User: The target is the flagellar protein FliJ from Bacillaceae.

Target sequence: MSQTAVLHKILHVREQEKKDAQMEQISARNYFEEVATQLYSELKTKEQAEQTLDNYMQASSAITKIKEQSLYIHALNKKIMVLQQQVQQARKQMEDKQEILTEAHVEVKKIETMIGHREKEIIAHKEKLESMMMDEISIRQFNTQVQNR

Starting binder: EDDDDDEEIIEEEDEDDEEEFEEQQEFFRAMMRIFDKLMKLAQTTDKSSKSHTKKLIKLFEKILKLVRKMRV

Computed backbone of the complex, before any changes:
Amino acid sequence: MSQTAVLHKILHVREQEKKDAQMEQISARNYFEEVATQLYSELKTKEQAEQTLDNYMQASSAITKIKEQSLYIHALNKKIMVLQQQVQQARKQMEDKQEILTEAHVEVKKIETMIGHREKEIIAHKEKLESMMMDEISIRQFNTQVQNR
Amino acid sequence: EDDDDDEEIIEEEDEDDEEEFEEQQEFFRAMMRIFDKLMKLAQTTDKSSKSHTKKLIKLFEKILKLVRKMRV
Repeated sequence: MSQTAVLHKILHVREQEKKDAQMEQISARNYFEEVATQLYSELKTKEQAEQTLDNYMQASSAITKIKEQSLYIHALNKKIMVLQQQVQQARKQMEDKQEILTEAHVEVKKIETMIGHREKEIIAHKEKLESMMMDEISIRQFNTQVQNR
Repeated sequence: EDDDDDEEIIEEEDEDDEEEFEEQQEFFRAMMRIFDKLMKLAQTTDKSSKSHTKKLIKLFEKILKLVRKMRV
């Protein structure tokens, strides 16, 4: 019978769905930050390793040191490649969760709009009834004055 | 009941929730644009350039700053 009570129940369900999507988006964002931070750290390590290699070459260091440093940089590149793939996967997960959250937010706003429209209709109907009651009171007061004459 | 906490209970409006949501969406979109630049740089540029590594580091710094802002 109460359409507004049904809409509020639906709103509660949609709000819970949005909260769940928010928690999943936060989790995906934390994972992305973790993997992106690891990749950033390895890129910084590679930058330092490349500078060290340049220093060895300019200083004419022993060939064994230059070879060892080159092998280290090669290992860093392999680790960076794996981390790049993980960052791309984490980005995709974060994008998917963001889309779900956006959809859940839209659903909440749709129900809130329906409730707002219904409340305005109820207020307008009450104002119409009050206006009709005021007209009735005025008619009665006029009729009473005429009868007392 | 807690009459002293009435000032703290009444605090939110749908407009404030919508503004927070839109702010988070703007941060997310900005981060995705920077990540798109990062992916293009990683795919179309020389593999071992020191300039390439520095550019990647700079883009990741921007991405990480935005991710941390989204926590708020």

Advisor: All structures and binding effects here are computational predictions that only experiments could confirm.

User: What does mutating the binder's F to P at position 21 do?

Advisor: Predicted affinity decreases. In helix 1, F21 rests against target L101 and H105, whereas proline reaches only H105, and binder E18 loses its hydrogen bond to that histidine. Proline probably both covers less surface and strains the helix.

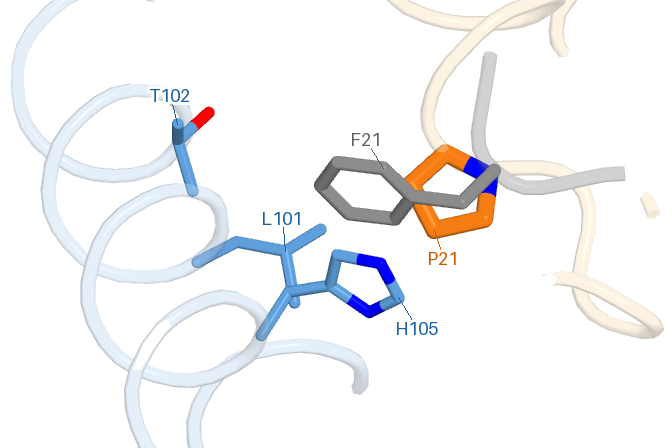
F to P at position 21, with the old side chain gray, the new one orange, and target L101, T102 and H105 blue. Throughout, dashed lines are the polar contacts of just the one model drawn; the text counts only contacts that most of the models share.

User: And F to H at position 60?

Advisor: This is predicted to be neutral. In helix 2, histidine retains phenylalanine's contacts with target L39, Y40 and L43 but gives up A36 and V87, suggesting that those two are dispensable here.

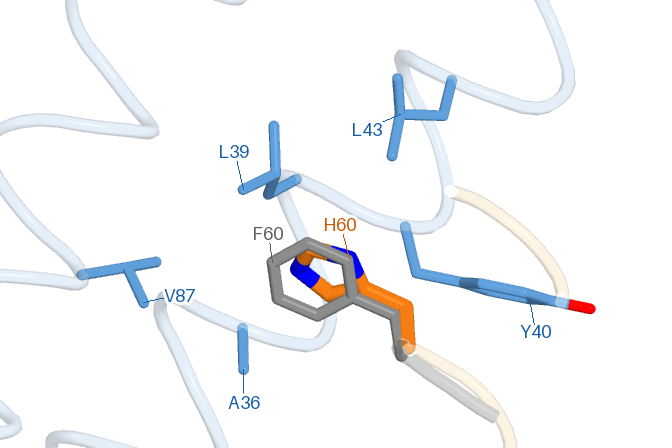
F to H at position 60, with target A36, L39, Y40, L43 and V87.

User: What about E to Y at position 18?

Advisor: Predicted affinity is essentially unchanged. The helix 1 glutamate hydrogen-bonds to target H105, while tyrosine finds no lasting partner, so that bond seems to contribute little.

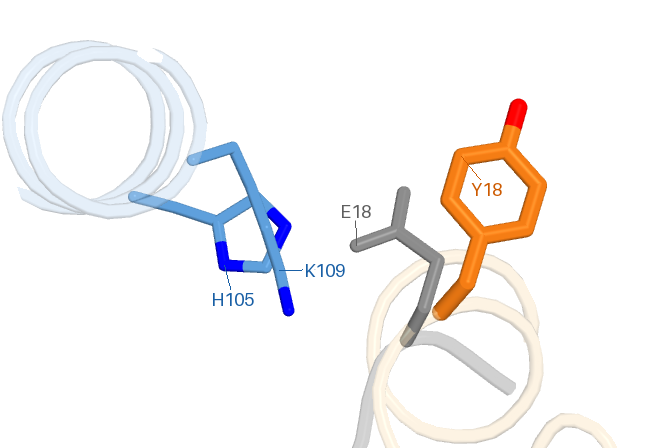
E to Y at position 18, near target H105 and K109.

User: How does L to V at position 64 fare?

Advisor: Predicted affinity falls sharply. Leucine in helix 2 spans target A36 and Y40, but the shorter valine reaches only A36. Binder E61 also loses its hydrogen bond to Y40, and binder F60 its contacts with target A36 and V87. Valine's shorter reach and weaker helix preference may loosen the whole patch.

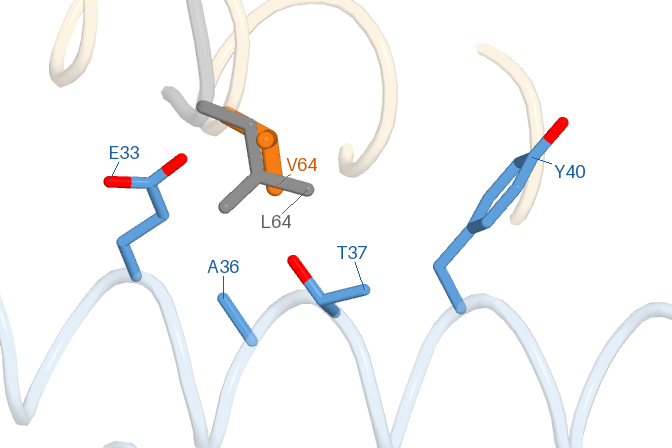
L to V at position 64, with target E33, A36, T37 and Y40.

User: And V to L at position 67?

Advisor: Predicted affinity increases, and this variant becomes the baseline. Both residues sit in helix 2 against target F32 and E33, so leucine may simply fill the space better or favor the helix. Elsewhere, binder K47 gains a backbone hydrogen bond to target K46, while binder F60, L64 and R68 lose interactions with target V87, A36 and E33, respectively.

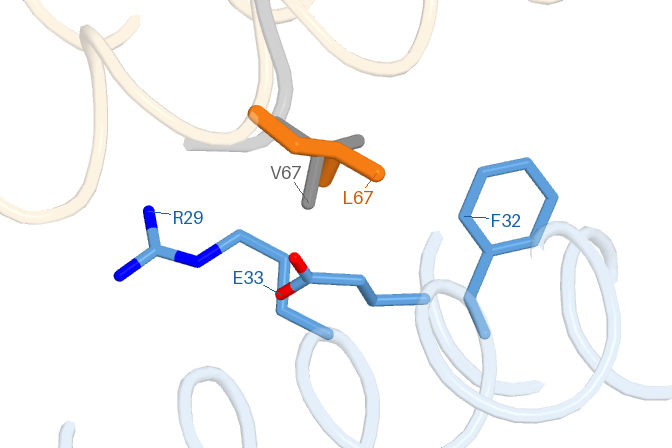
V to L at position 67, with target R29, F32 and E33.

User: What follows from M to I at position 70?

Advisor: The mutation is predicted to impair binding. Near the end of helix 2, both residues lie against target R29. Isoleucine also makes a backbone hydrogen bond to it, while binder Q24 loses its own bond to that arginine. Flexible methionine may fit along R29 better than a branched side chain.

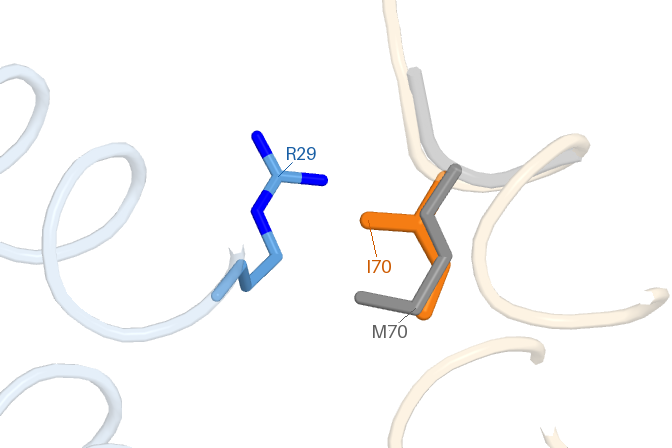
M to I at position 70, beside target R29.

User: And Q to S at position 25?

Advisor: Predicted affinity holds steady. Glutamine in helix 1 hydrogen-bonds to target Q98 and T102, whereas serine only grazes Q98. Such bonds may offer little net gain because water competes for them.

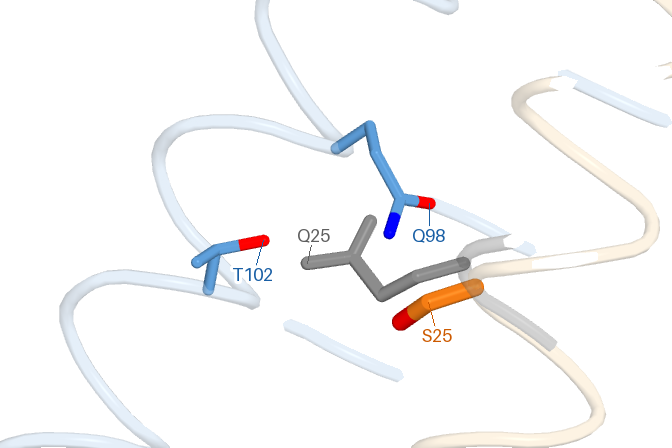
Q to S at position 25, with target Q98 and T102.

User: How about M to F at position 32?

Advisor: It is predicted to be deleterious. The ring keeps methionine's contacts with target R91 and E95 and adds M94. However, its helix 1 neighbor F28 trades target E95 for target Q25, suggesting that the rigid ring disturbs nearby packing. New salt bridges from binder D17 to target K18 and K109 apparently do not compensate.

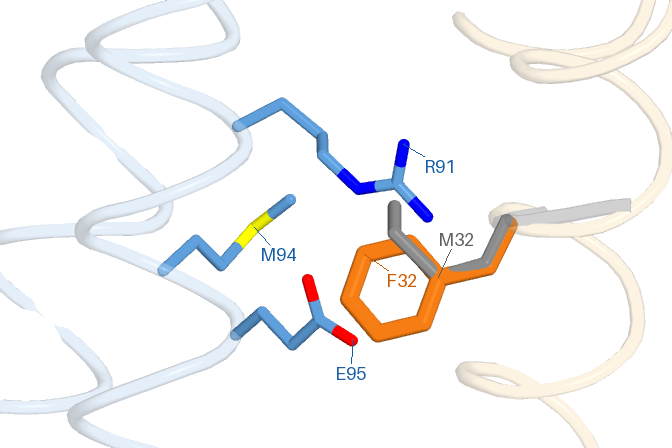
M to F at position 32, with target R91, M94 and E95.

User: What does F to L at position 35 do?

Advisor: The predicted effect is neutral. Leucine keeps this helix 1 position against target F32 and R91 but loses V87, so a smaller hydrophobic residue appears sufficient.

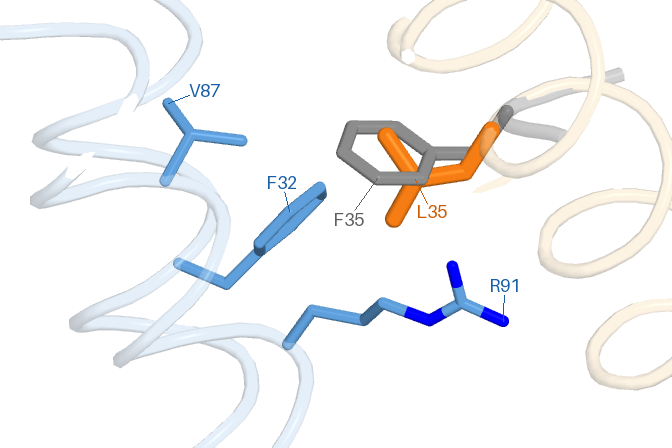
F to L at position 35, with target F32, V87 and R91.

User: And E to T at position 7?

Advisor: Predicted affinity stays about level. This loop glutamate only brushes target K120, and threonine makes no stable contact, so little is at stake.

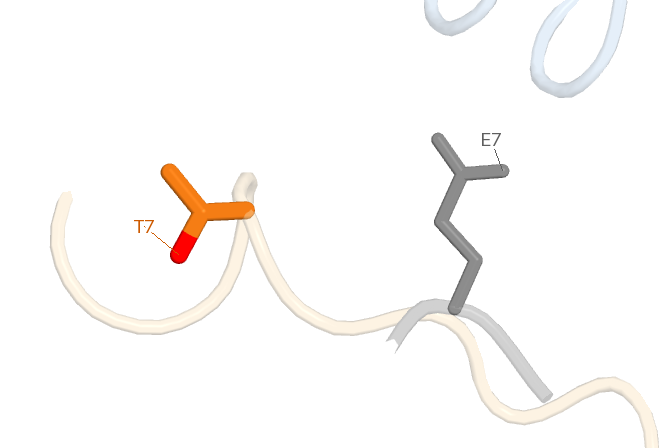
E to T at position 7, with the old binder overlaid on the new pose.

User: What about R to K at position 71?

Advisor: This variant is predicted to bind much like the baseline. Just past helix 2, lysine preserves the positive charge and the salt bridge to target E33.

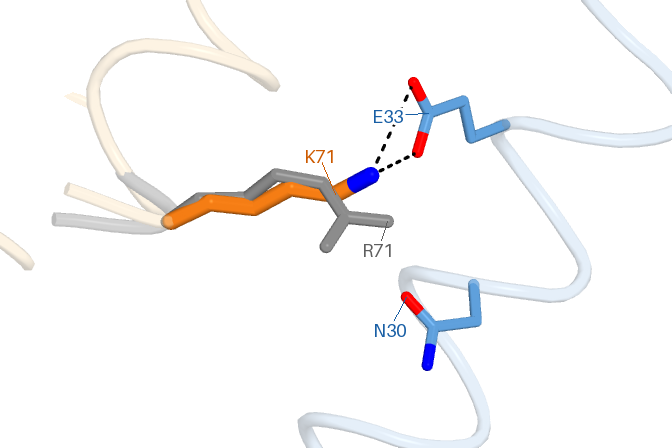
R to K at position 71, with target N30 and E33.

User: And E to R at position 18?

Advisor: The charge reversal is predicted to be neutral. Like tyrosine, arginine gives up the hydrogen bond to target H105 without replacing it, again suggesting that the bond is optional.

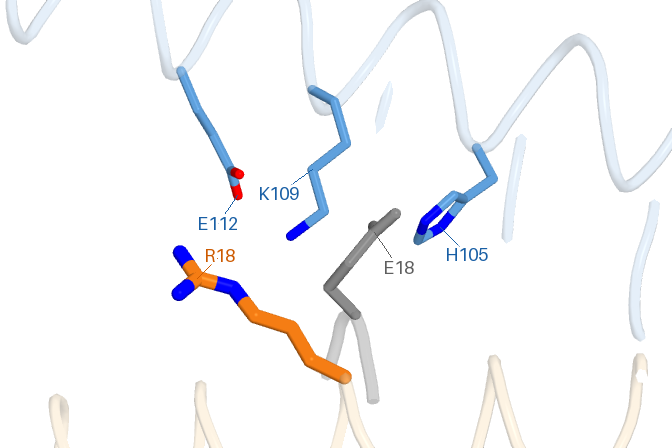
E to R at position 18, near target H105, K109 and E112.

User: How does D to G at position 3 fare?

Advisor: Predicted affinity is about the same. Neither residue engages the target consistently from this loop position.

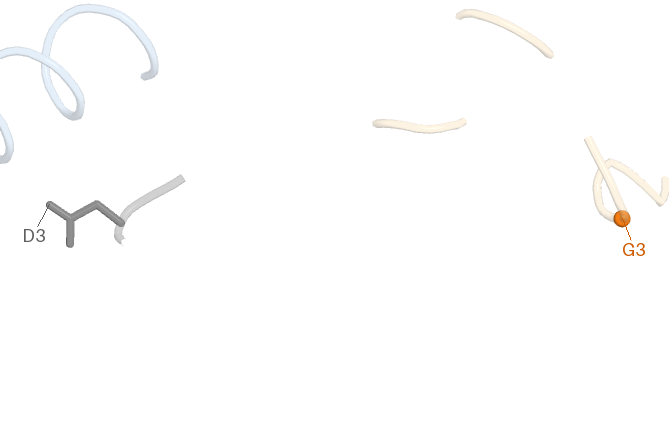
D to G at position 3, with the old binder overlaid on the new pose.

User: And E to D at position 7?

Advisor: No appreciable change in binding is predicted. The shorter acid loses the faint contact with target K120, and a salt bridge appearing between binder D17 and target K18 brings no evident benefit.

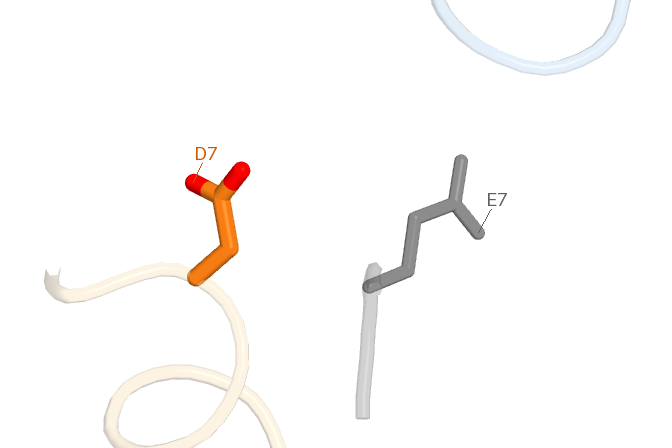
E to D at position 7, with the old binder superimposed on the new pose.

User: What about E to H at position 7?

Advisor: This too is predicted to be neutral. Histidine, like threonine and aspartate, loses the glancing contact with target K120 and finds no steady alternative.

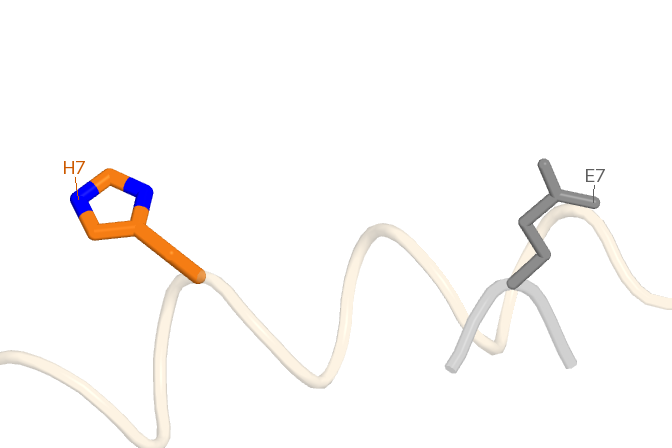
E to H at position 7, with the old binder aligned to the new pose.

User: What does M to D at position 70 do?

Advisor: Predicted affinity decreases greatly. Aspartate forms a salt bridge with target R29 but loses methionine's packing against it. Hydrogen bonds from binder Q24 to R29 and binder K47 to target K46 also vanish, though both are lost in neutral variants too. The charge pair probably cannot replace nonpolar contact along the arginine's long side chain.

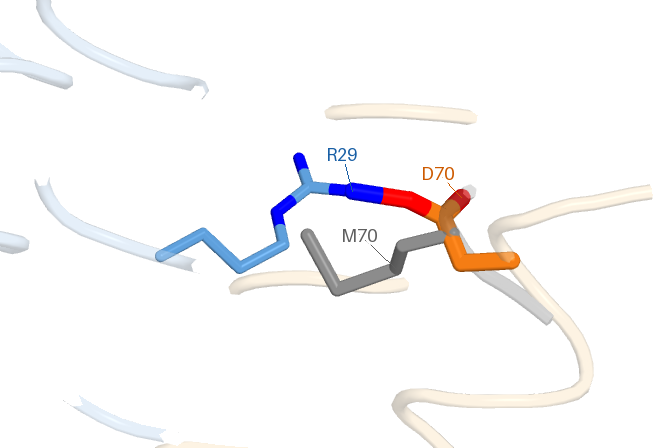
M to D at position 70, beside target R29.

User: And E to K at position 1?

Advisor: Predicted binding is essentially unaffected. At the binder's amino terminus, neither charge has a persistent target partner.

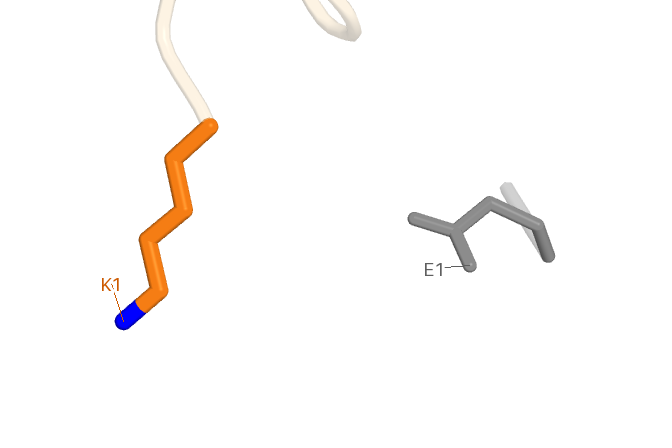
E to K at position 1, with the old binder overlaid on the new pose.

User: How about F to L at position 60?

Advisor: Predicted affinity rises, and the mutation joins L67 in the baseline. Phenylalanine touches target A36, L39, Y40 and L43, while leucine keeps only L39 and Y40. The contacts alone do not explain the gain. Leucine may settle into this hydrophobic patch more comfortably than either the phenylalanine or the histidine ring.

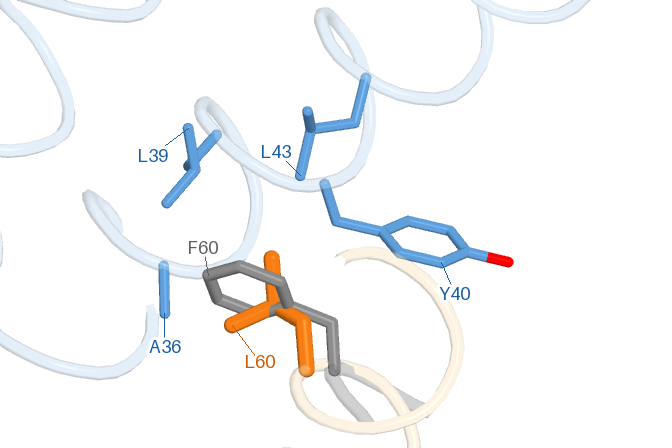
F to L at position 60, with target A36, L39, Y40 and L43.

User: And S to T at position 48?

Advisor: Against the new baseline, this is predicted to be neutral. Both small loop residues only skim target E50, so the extra methyl group seems to add nothing.

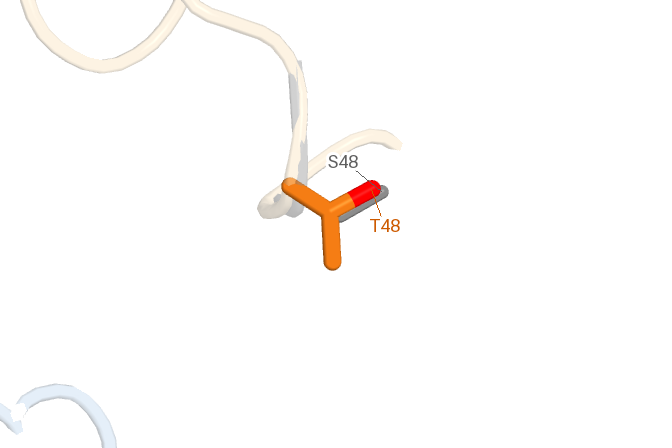
S to T at position 48 of the binder.

User: Which design is best overall?

Advisor: The variant combining V to L at position 67 with F to L at position 60 has higher predicted affinity than the start, and its interface is modelled with confidence.

Final binder: EDDDDDEEIIEEEDEDDEEEFEEQQEFFRAMMRIFDKLMKLAQTTDKSSKSHTKKLIKLLEKILKLLRKMRV

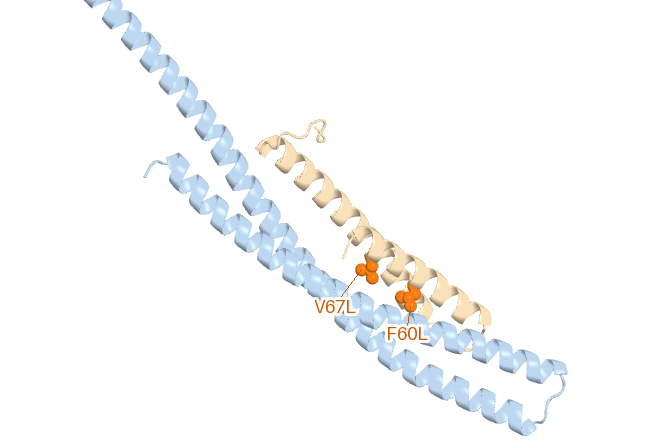
The final complex, with the target pale blue, the binder pale orange, and the mutated side chains L60 and L67 as orange spheres.

User: What does this target want from a binder?

Advisor: The predictions favor two helices presenting well-fitted hydrophobic side chains. On helix 2, they favor leucine at 60 against target L39 and Y40, at 64 against Y40, and at 67 against F32 and E33, plus methionine at 70 along target R29. On helix 1, they favor phenylalanine at 21 against target L101 and H105, flexible methionine at 32 against R91 and E95, and either phenylalanine or leucine at 35 against F32 and R91. Binder F28 and I57 also pack in the interface, and binder D36 and K50 form salt bridges, but their importance is untested.

Binder positions 1, 3, 7, 18, 25, 48 and 71 tolerate the mutations tried, without predicted gain. The predictions argue against proline at 21, phenylalanine at 32 and isoleucine at 70, and most strongly against shortening 64 to valine or putting a charged aspartate at 70.